Engineer: The target is a bacterial anti-sigma factor antagonist: MNLVFDIIKISQVTTDKLDYATIIFKALLPKKVDIDNSKDLWIFFKTLISGGALKIYVDLKELEYIDSSGIGVMINTAKVIRKQNGDIVLANVSDEIKYIFKVINLENFIKIYKTEVEALKTFRYVG

The starting nanobody, numbered sequentially along its chain, is: QVQLVESGGGLVQPGRSLRLSCAASGYTVGNDYAAWYRQAPGKQRELVASIWFFGVTNYADSVKGRFTISRDNGKNTVYLQMNSLKPEDTAVYYCNVHLLQYWGQGTQVTVSS

Modelled complex:
Amino acid sequence: MNLVFDIIKISQVTTDKLDYATIIFKALLPKKVDIDNSKDLWIFFKTLISGGALKIYVDLKELEYIDSSGIGVMINTAKVIRKQNGDIVLANVSDEIKYIFKVINLENFIKIYKTEVEALKTFRYVG
Amino acid sequence: QVQLVESGGGLVQPGRSLRLSCAASGYTVGNDYAAWYRQAPGKQRELVASIWFFGVTNYADSVKGRFTISRDNGKNTVYLQMNSLKPEDTAVYYCNVHLLQYWGQGTQVTVSS
């Protein structure tokens, strides 16, 4: 699987200690997510959550095809991360895929934003 | 060849229950996506309930707490238990498996006094 991963810090922290509440994990999905790679995607997200990830942002700008196994991974990731008081959000969904997401009411499970900026706002600390 | 056959529809009074069944042949439903959609005359087809890999379910707001989707993999069958039926539930109900790909012919549910 050609998954691009990045870390986005919410605020400047003066301690050396890694605080997962201040970190957003960005995942850029590949062109195609289906039965052939959805298991690996699930293992990746599960591993992040097990390691303490609380804030996962998934960028769909390169995604051209997704099937029920791929969508099921997103839904199950949301279920699991929320048990840890975290969340997963999506952005940059193409019109073709957005239509599928609307028909199946995906936003009942997962927040979907138009832009990365809007998605990252949901995770920003307001203190 | 994939066939989905719905049954269990009919005419019922408000407040009553119905159980819809969708028997699949030529395709194993397993843990794959399964859903019930409905379409009233002159309206767009809408999602009623879905069940996903891992067993996560989703319901339209108008049916939450009244309807339950389930599946029995031993019978390769998807169910919709519909309780406390209302006139606005009147529609043709369609079974769908494999994320919008395989559809049944529909079963009529009519809720009327």

Analyst: All the structures and outcomes here come from computation, and none has been measured in an experiment.

Engineer: What does V56A, in the binder's CDR2, do?

Analyst: It gives a predicted loss. V56 rests against the target's I75 and F109, and with alanine the binder has no reliable placement. The two methyl groups removed may be needed at that hydrophobic patch in this sequence. The starting nanobody remains the parent sequence.

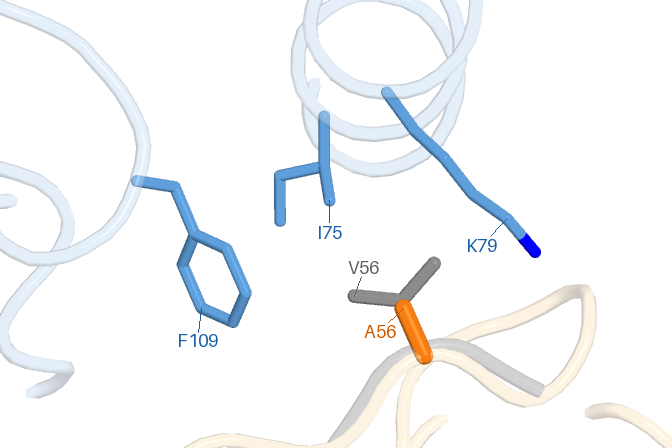
V56A is overlaid on the earlier pose near target I75, K79 and F109, with the old side chain gray, the new one orange and target residues blue. These views use one predicted model apiece and draw its polar contacts as dashes; the text counts only contacts that most of the models share.

Engineer: How about Y33F in CDR1?

Analyst: That is a predicted loss too, so Y33 stays. The tyrosine only grazes target S68 and I104, yet removing its hydroxyl leaves the binding mode uncertain. Such light contacts do not explain the result.

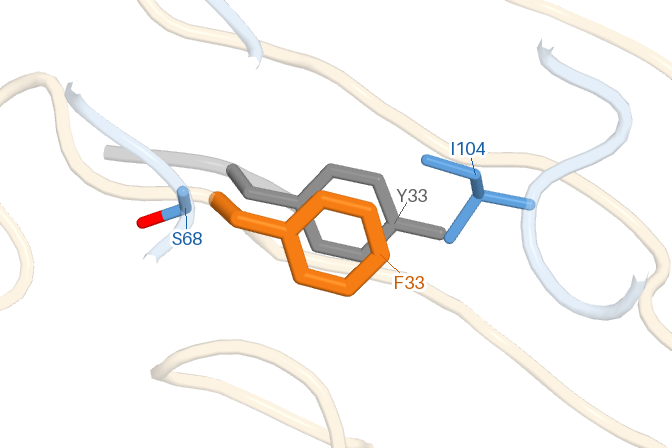
Y33F is shown beside target S68 and I104.

Engineer: What happens with N58R in CDR2?

Analyst: The prediction is a loss, and the substitution is dropped. N58 lies against target F109, while the arginine design cannot be placed with confidence. A long, charged side chain may be a poor partner for that aromatic surface.

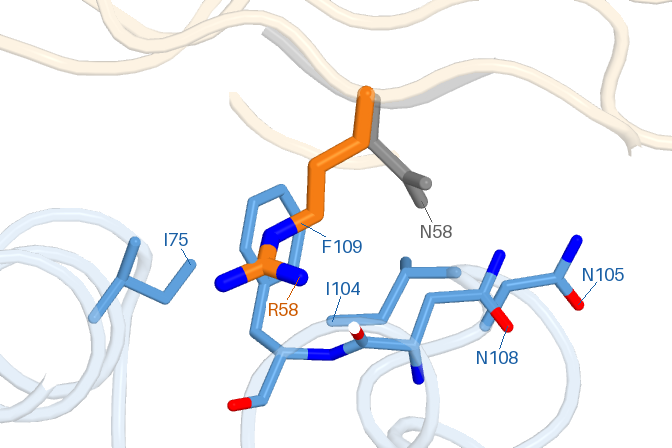
N58R is overlaid on the earlier pose among target I75, I104, N105, N108 and F109.

Engineer: And L99Y in CDR3?

Analyst: This design shows a predicted loss, so the parent sequence keeps L99. The leucine touches target D67, S68 and I104. Tyrosine could be too bulky for that space, though there is no dependable model of the new complex to check this against.

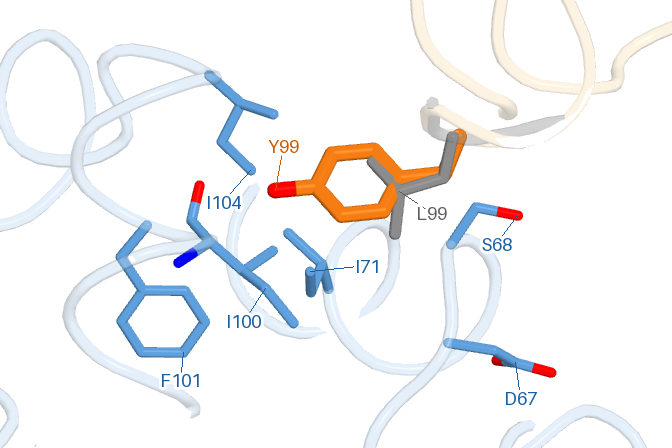
L99Y is superimposed on the earlier pose, with target residues including D67, S68 and I104.

Engineer: What comes of F54L in CDR2?

Analyst: A predicted loss, and F54 is retained. Its ring lies over G72 and N76 on a target helix, whereas the leucine design finds no clear position. Glycine leaves a helix surface exposed, and a broad ring plausibly covers it better than a branched side chain does.

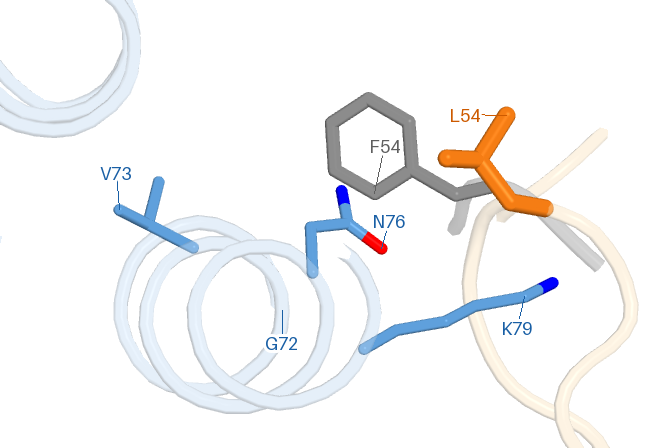
F54L appears with target G72, V73, N76 and K79.

Engineer: Next door in CDR2, what about F53P?

Analyst: It brings a predicted gain and enters the parent sequence. F53 leans on target S69, while proline just brushes S68. Since the side chain makes little contact, the benefit may come from proline restricting the backbone and shaping the loop.

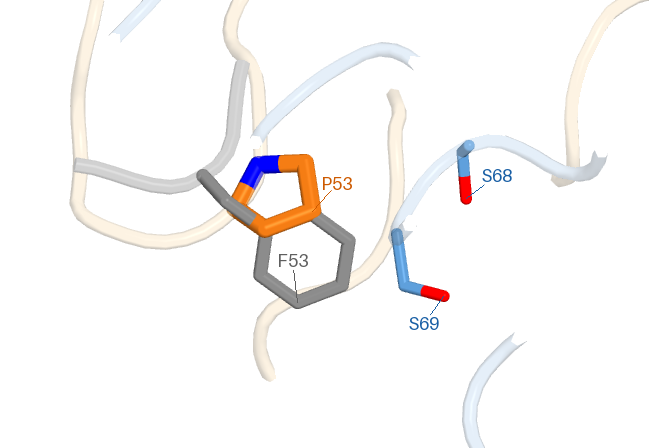
F53P is shown next to target S68 and S69.

Engineer: Suppose that position becomes lysine, P53K?

Analyst: The prediction is essentially unchanged, and P53 stays. The light touch on target S68 disappears and lysine finds no lasting partner, while the binder's framework Y37 picks up target V103. Proline's rigidity therefore seems unnecessary, and removing phenylalanine may be what helps here.

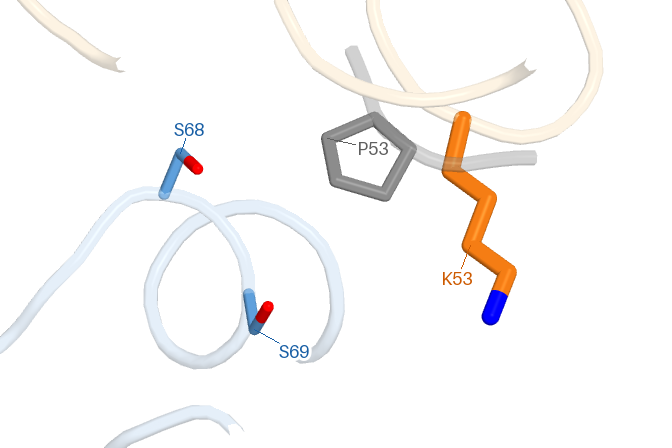
P53K is drawn with target S68 and S69.

Engineer: How does L100M in CDR3 fare?

Analyst: It comes out as a predicted loss and is set aside. L100 nestles against target V103 and I104, but with methionine the docking is uncertain. Both side chains are hydrophobic, which suggests that leucine's branched shape matters as well.

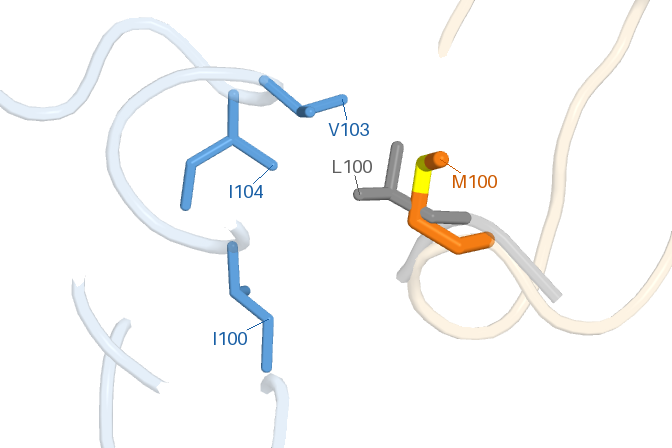
L100M is shown near target I100, V103 and I104.

Engineer: What does V56A do now that the parent sequence carries P53?

Analyst: This time it yields a predicted gain and is kept. Valine touches target I75 here, and alanine touches F109 instead. Binder Y37 also meets target V103, and binder N58 meets target N108. The smaller residue may let the altered loop settle differently. Only F53P separates this design from the earlier V56A, so a nearby residue can reverse a substitution's effect.

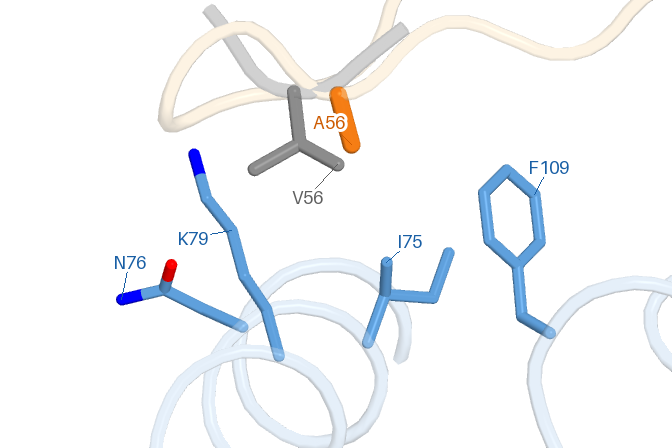
V56A is shown with target I75, N76, K79 and F109.

Engineer: And N58L, further along CDR2?

Analyst: Another predicted gain, so L58 is carried forward. Asparagine hydrogen-bonds to target N108 and contacts N108 and F109, whereas leucine sits against I75 and F109. Matching that hydrophobic pair seems to be worth more than the hydrogen bond. Other binder contacts shift too: W52 trades target F109 for G72, P53 gains S68 and S69, Y33 leaves S68, and Y37 leaves V103.

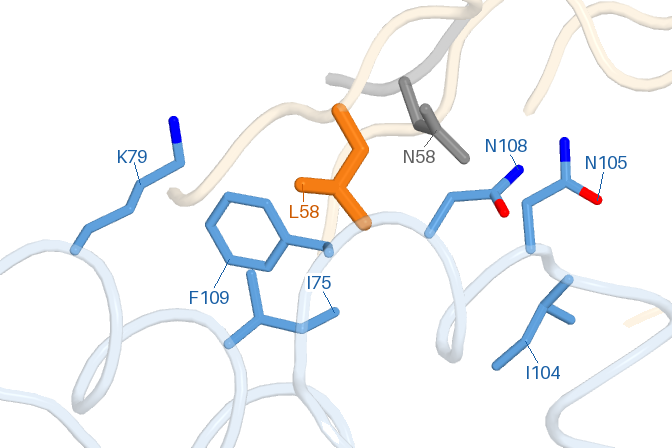
N58L appears among target residues including I75, N108 and F109.

Engineer: What about P53V and T57D together, both in CDR2?

Analyst: The pair is predicted to be about neutral, and neither is adopted. Valine covers target S68 and S69 as proline does, but lacks its backbone hydrogen bond to N76. Position 57 keeps its backbone hydrogen bond to target K79. Elsewhere in the binder, A56 loses target I75 and its bond to N76, F54 swaps K39 for G72, Y37 gains V103, and L100 gains I104. These shifts may offset one another.

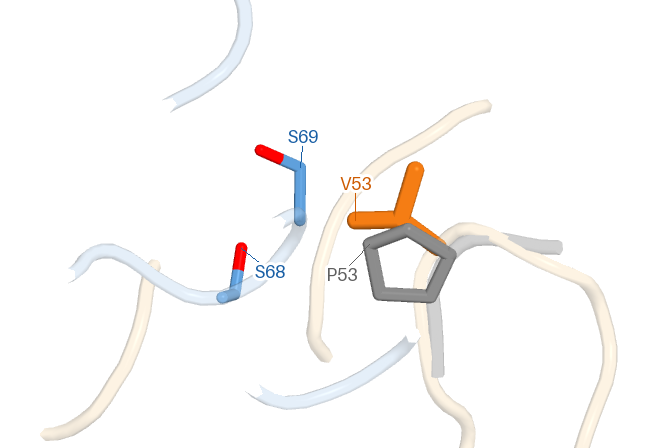
P53V is shown beside target S68 and S69.

Engineer: What does T57I do alone?

Analyst: It produces a predicted gain and joins the parent sequence. Threonine and isoleucine make the same hydrogen bond to target K79 through the binder's backbone, so the contacts leave this improvement unexplained.

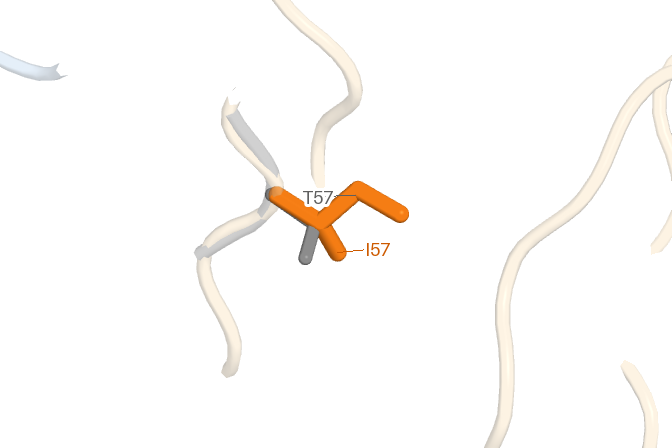
T57I is shown with no target residue near enough to draw.

Engineer: How does a design with D32P in CDR1 and F54Y in CDR2 compare?

Analyst: It is predicted to be roughly level with the parent sequence, which stays as it is. Proline gives up D32's hydrogen bond to target S68. F54 by now contacts target S38, K39, W42, S69 and V73; tyrosine keeps all but S69 and adds hydrogen bonds to S38 and the K39 backbone. Binder Y37 also bonds to the backbone of target V103. A benefit at 54 could be cancelling a cost at 32, but this design cannot separate them.

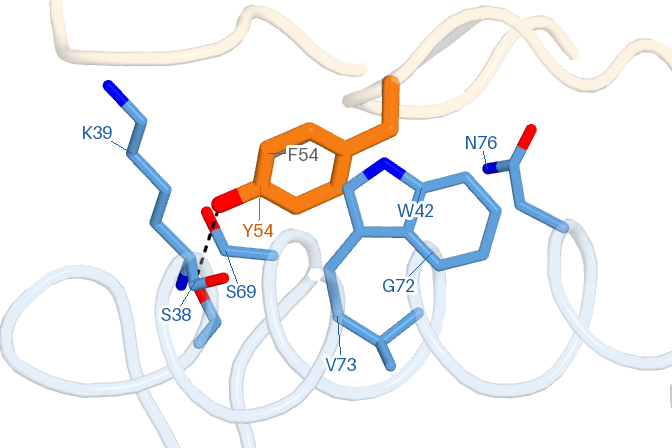
F54Y is drawn with target residues including S38, K39, W42 and V73.

Engineer: And L99S with L100R in CDR3?

Analyst: The result is a large predicted loss, and both leucines stay. L99 contacts target S68 and L100 contacts V103 and I104, while the new design has no trustworthy placement. Putting polar and charged groups beside a hydrophobic patch is a likely cause, although each substitution's share is unknown.

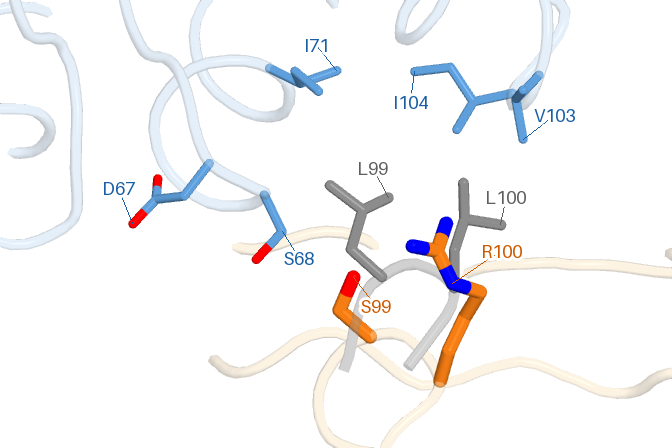
L99S and L100R appear with target D67, S68, I71, V103 and I104.

Engineer: What is the effect of L58F in CDR2?

Analyst: A large predicted loss, so L58 remains. Phenylalanine still reaches target I75 and F109, and binder L99 gains target I104. However, W52 loses target G72, F54 loses target K39, and P53 loses its backbone bond to target N76. The bigger ring may push the rest of CDR2 out of position.

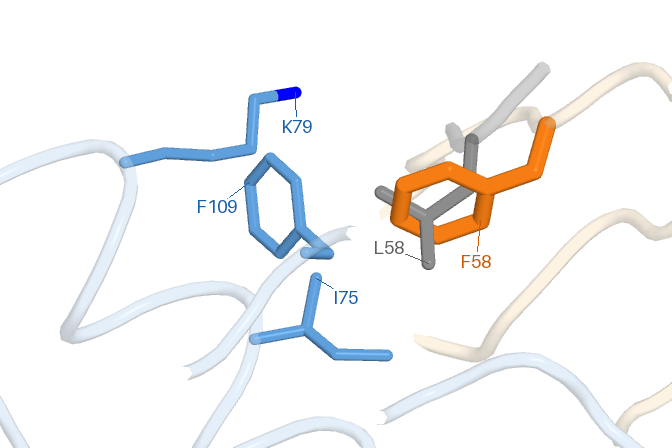
L58F is shown against target I75, K79 and F109.

Engineer: What if F54Y is paired with H98K in CDR3?

Analyst: Together they give a predicted gain, and both pass into the parent sequence. Y54 keeps the ring's contacts with target S38, W42, S69 and V73. It also hydrogen-bonds to S38 and replaces the packing against K39 with a bond to that residue's backbone. Neither histidine nor lysine at 98 touches the target consistently. The new hydroxyl is a plausible explanation, but no design tests either substitution alone.

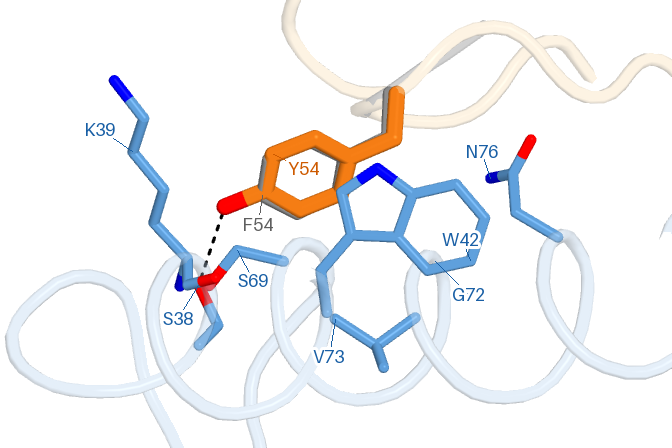
F54Y appears among target residues including S38, K39, W42, S69 and V73.

Engineer: How does I57Y in CDR2 turn out?

Analyst: There is no appreciable predicted change, and I57 is kept. The hydrogen bond to target K79 persists, as it can when the binder's backbone supplies it regardless of side chain.

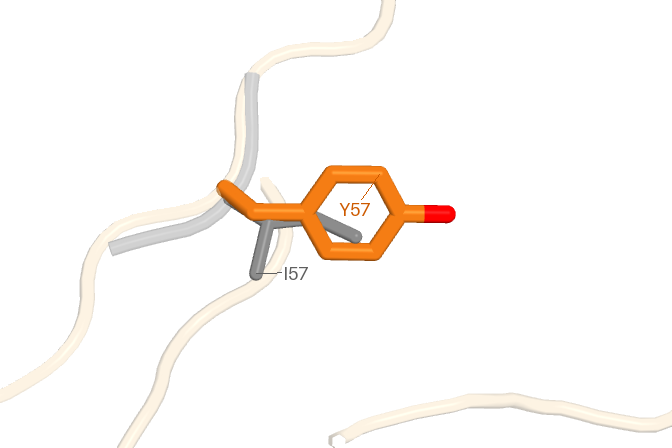
I57Y is shown without target residues, none being close enough to draw.

Engineer: What about Y54V in the same loop?

Analyst: It causes a large predicted loss and is discarded. Valine touches only target N76, giving up both of tyrosine's hydrogen bonds and its contacts with S38, W42, S69 and V73. Binder P53 and A56 also lose their backbone bonds to N76. Valine appears too short to reach across this site and hold the loop in place.

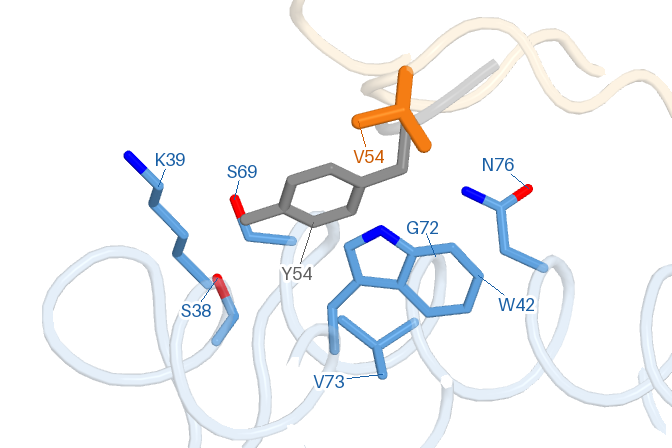
Y54V is drawn with target residues including S38, W42, V73 and N76.

Engineer: And D32V in CDR1?

Analyst: That design suffers a large predicted loss, so D32 stays. Valine cannot replace aspartate's hydrogen bond to target S68 and makes no stable contact. Binder L99 loses target D67 and L100 loses I104, although framework L47 gains I104. The polar bond may help seat nearby residues, which would fit a hidden cost of D32P in the earlier pair.

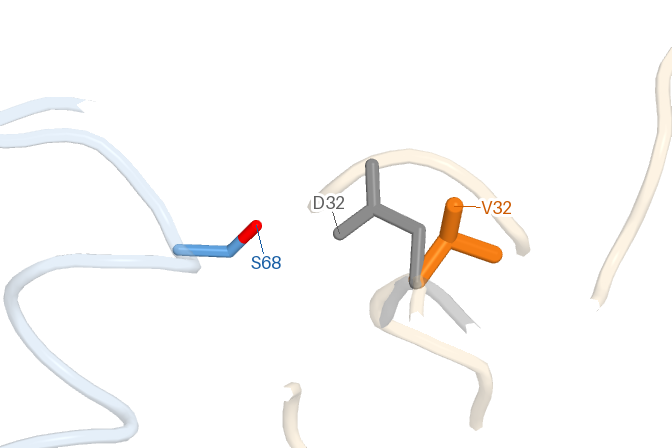
D32V is shown beside target S68.

Engineer: Which design is best overall?

Analyst: The one carrying F53P, F54Y, V56A, T57I, N58L and H98K. It shows a large predicted gain over the start and has a confidently modelled interface. Its sequence is: QVQLVESGGGLVQPGRSLRLSCAASGYTVGNDYAAWYRQAPGKQRELVASIWPYGAILYADSVKGRFTISRDNGKNTVYLQMNSLKPEDTAVYYCNVKLLQYWGQGTQVTVSS

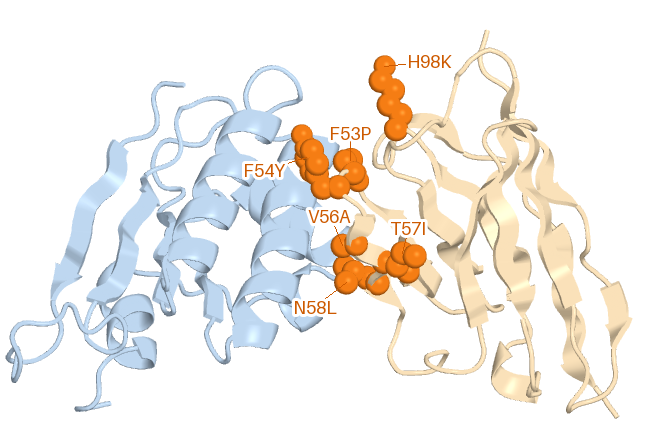
The whole final complex is shown with the target pale blue, the binder pale orange and the side chains that differ from the start as orange spheres.

Engineer: What does this target want from a binder?

Analyst: The predictions favor a CDR2 fitted closely to the target helix that runs from S68 to K79. Binder W52, which is never varied, covers target S68, I71, G72, I75 and I104. Position 54 does best with an aromatic ring, and tyrosine there also hydrogen-bonds to target S38 and K39. At 58, a medium-sized hydrophobic residue, leucine, suits target I75 and F109.

The backbone at binder positions 53, 56 and 57 supplies hydrogen bonds to target N76 and K79. Positions 53 and 57 accept some variety, with proline or lysine at 53 and isoleucine or tyrosine at 57 faring alike. Alanine at 56 is favored only after F53 is replaced. Outside CDR2, the predictions favor keeping D32 and Y33 at target S68, L99 at D67 and S68, and L100 at V103 and I104.

They argue against smaller aliphatic residues at 54, arginine or phenylalanine at 58, valine at 32, phenylalanine at 33, and bulkier, more flexible or polar replacements for the CDR3 leucines. Even at the hydrophobic patches, they favor a particular size and shape, and that preference can depend on the neighboring residues.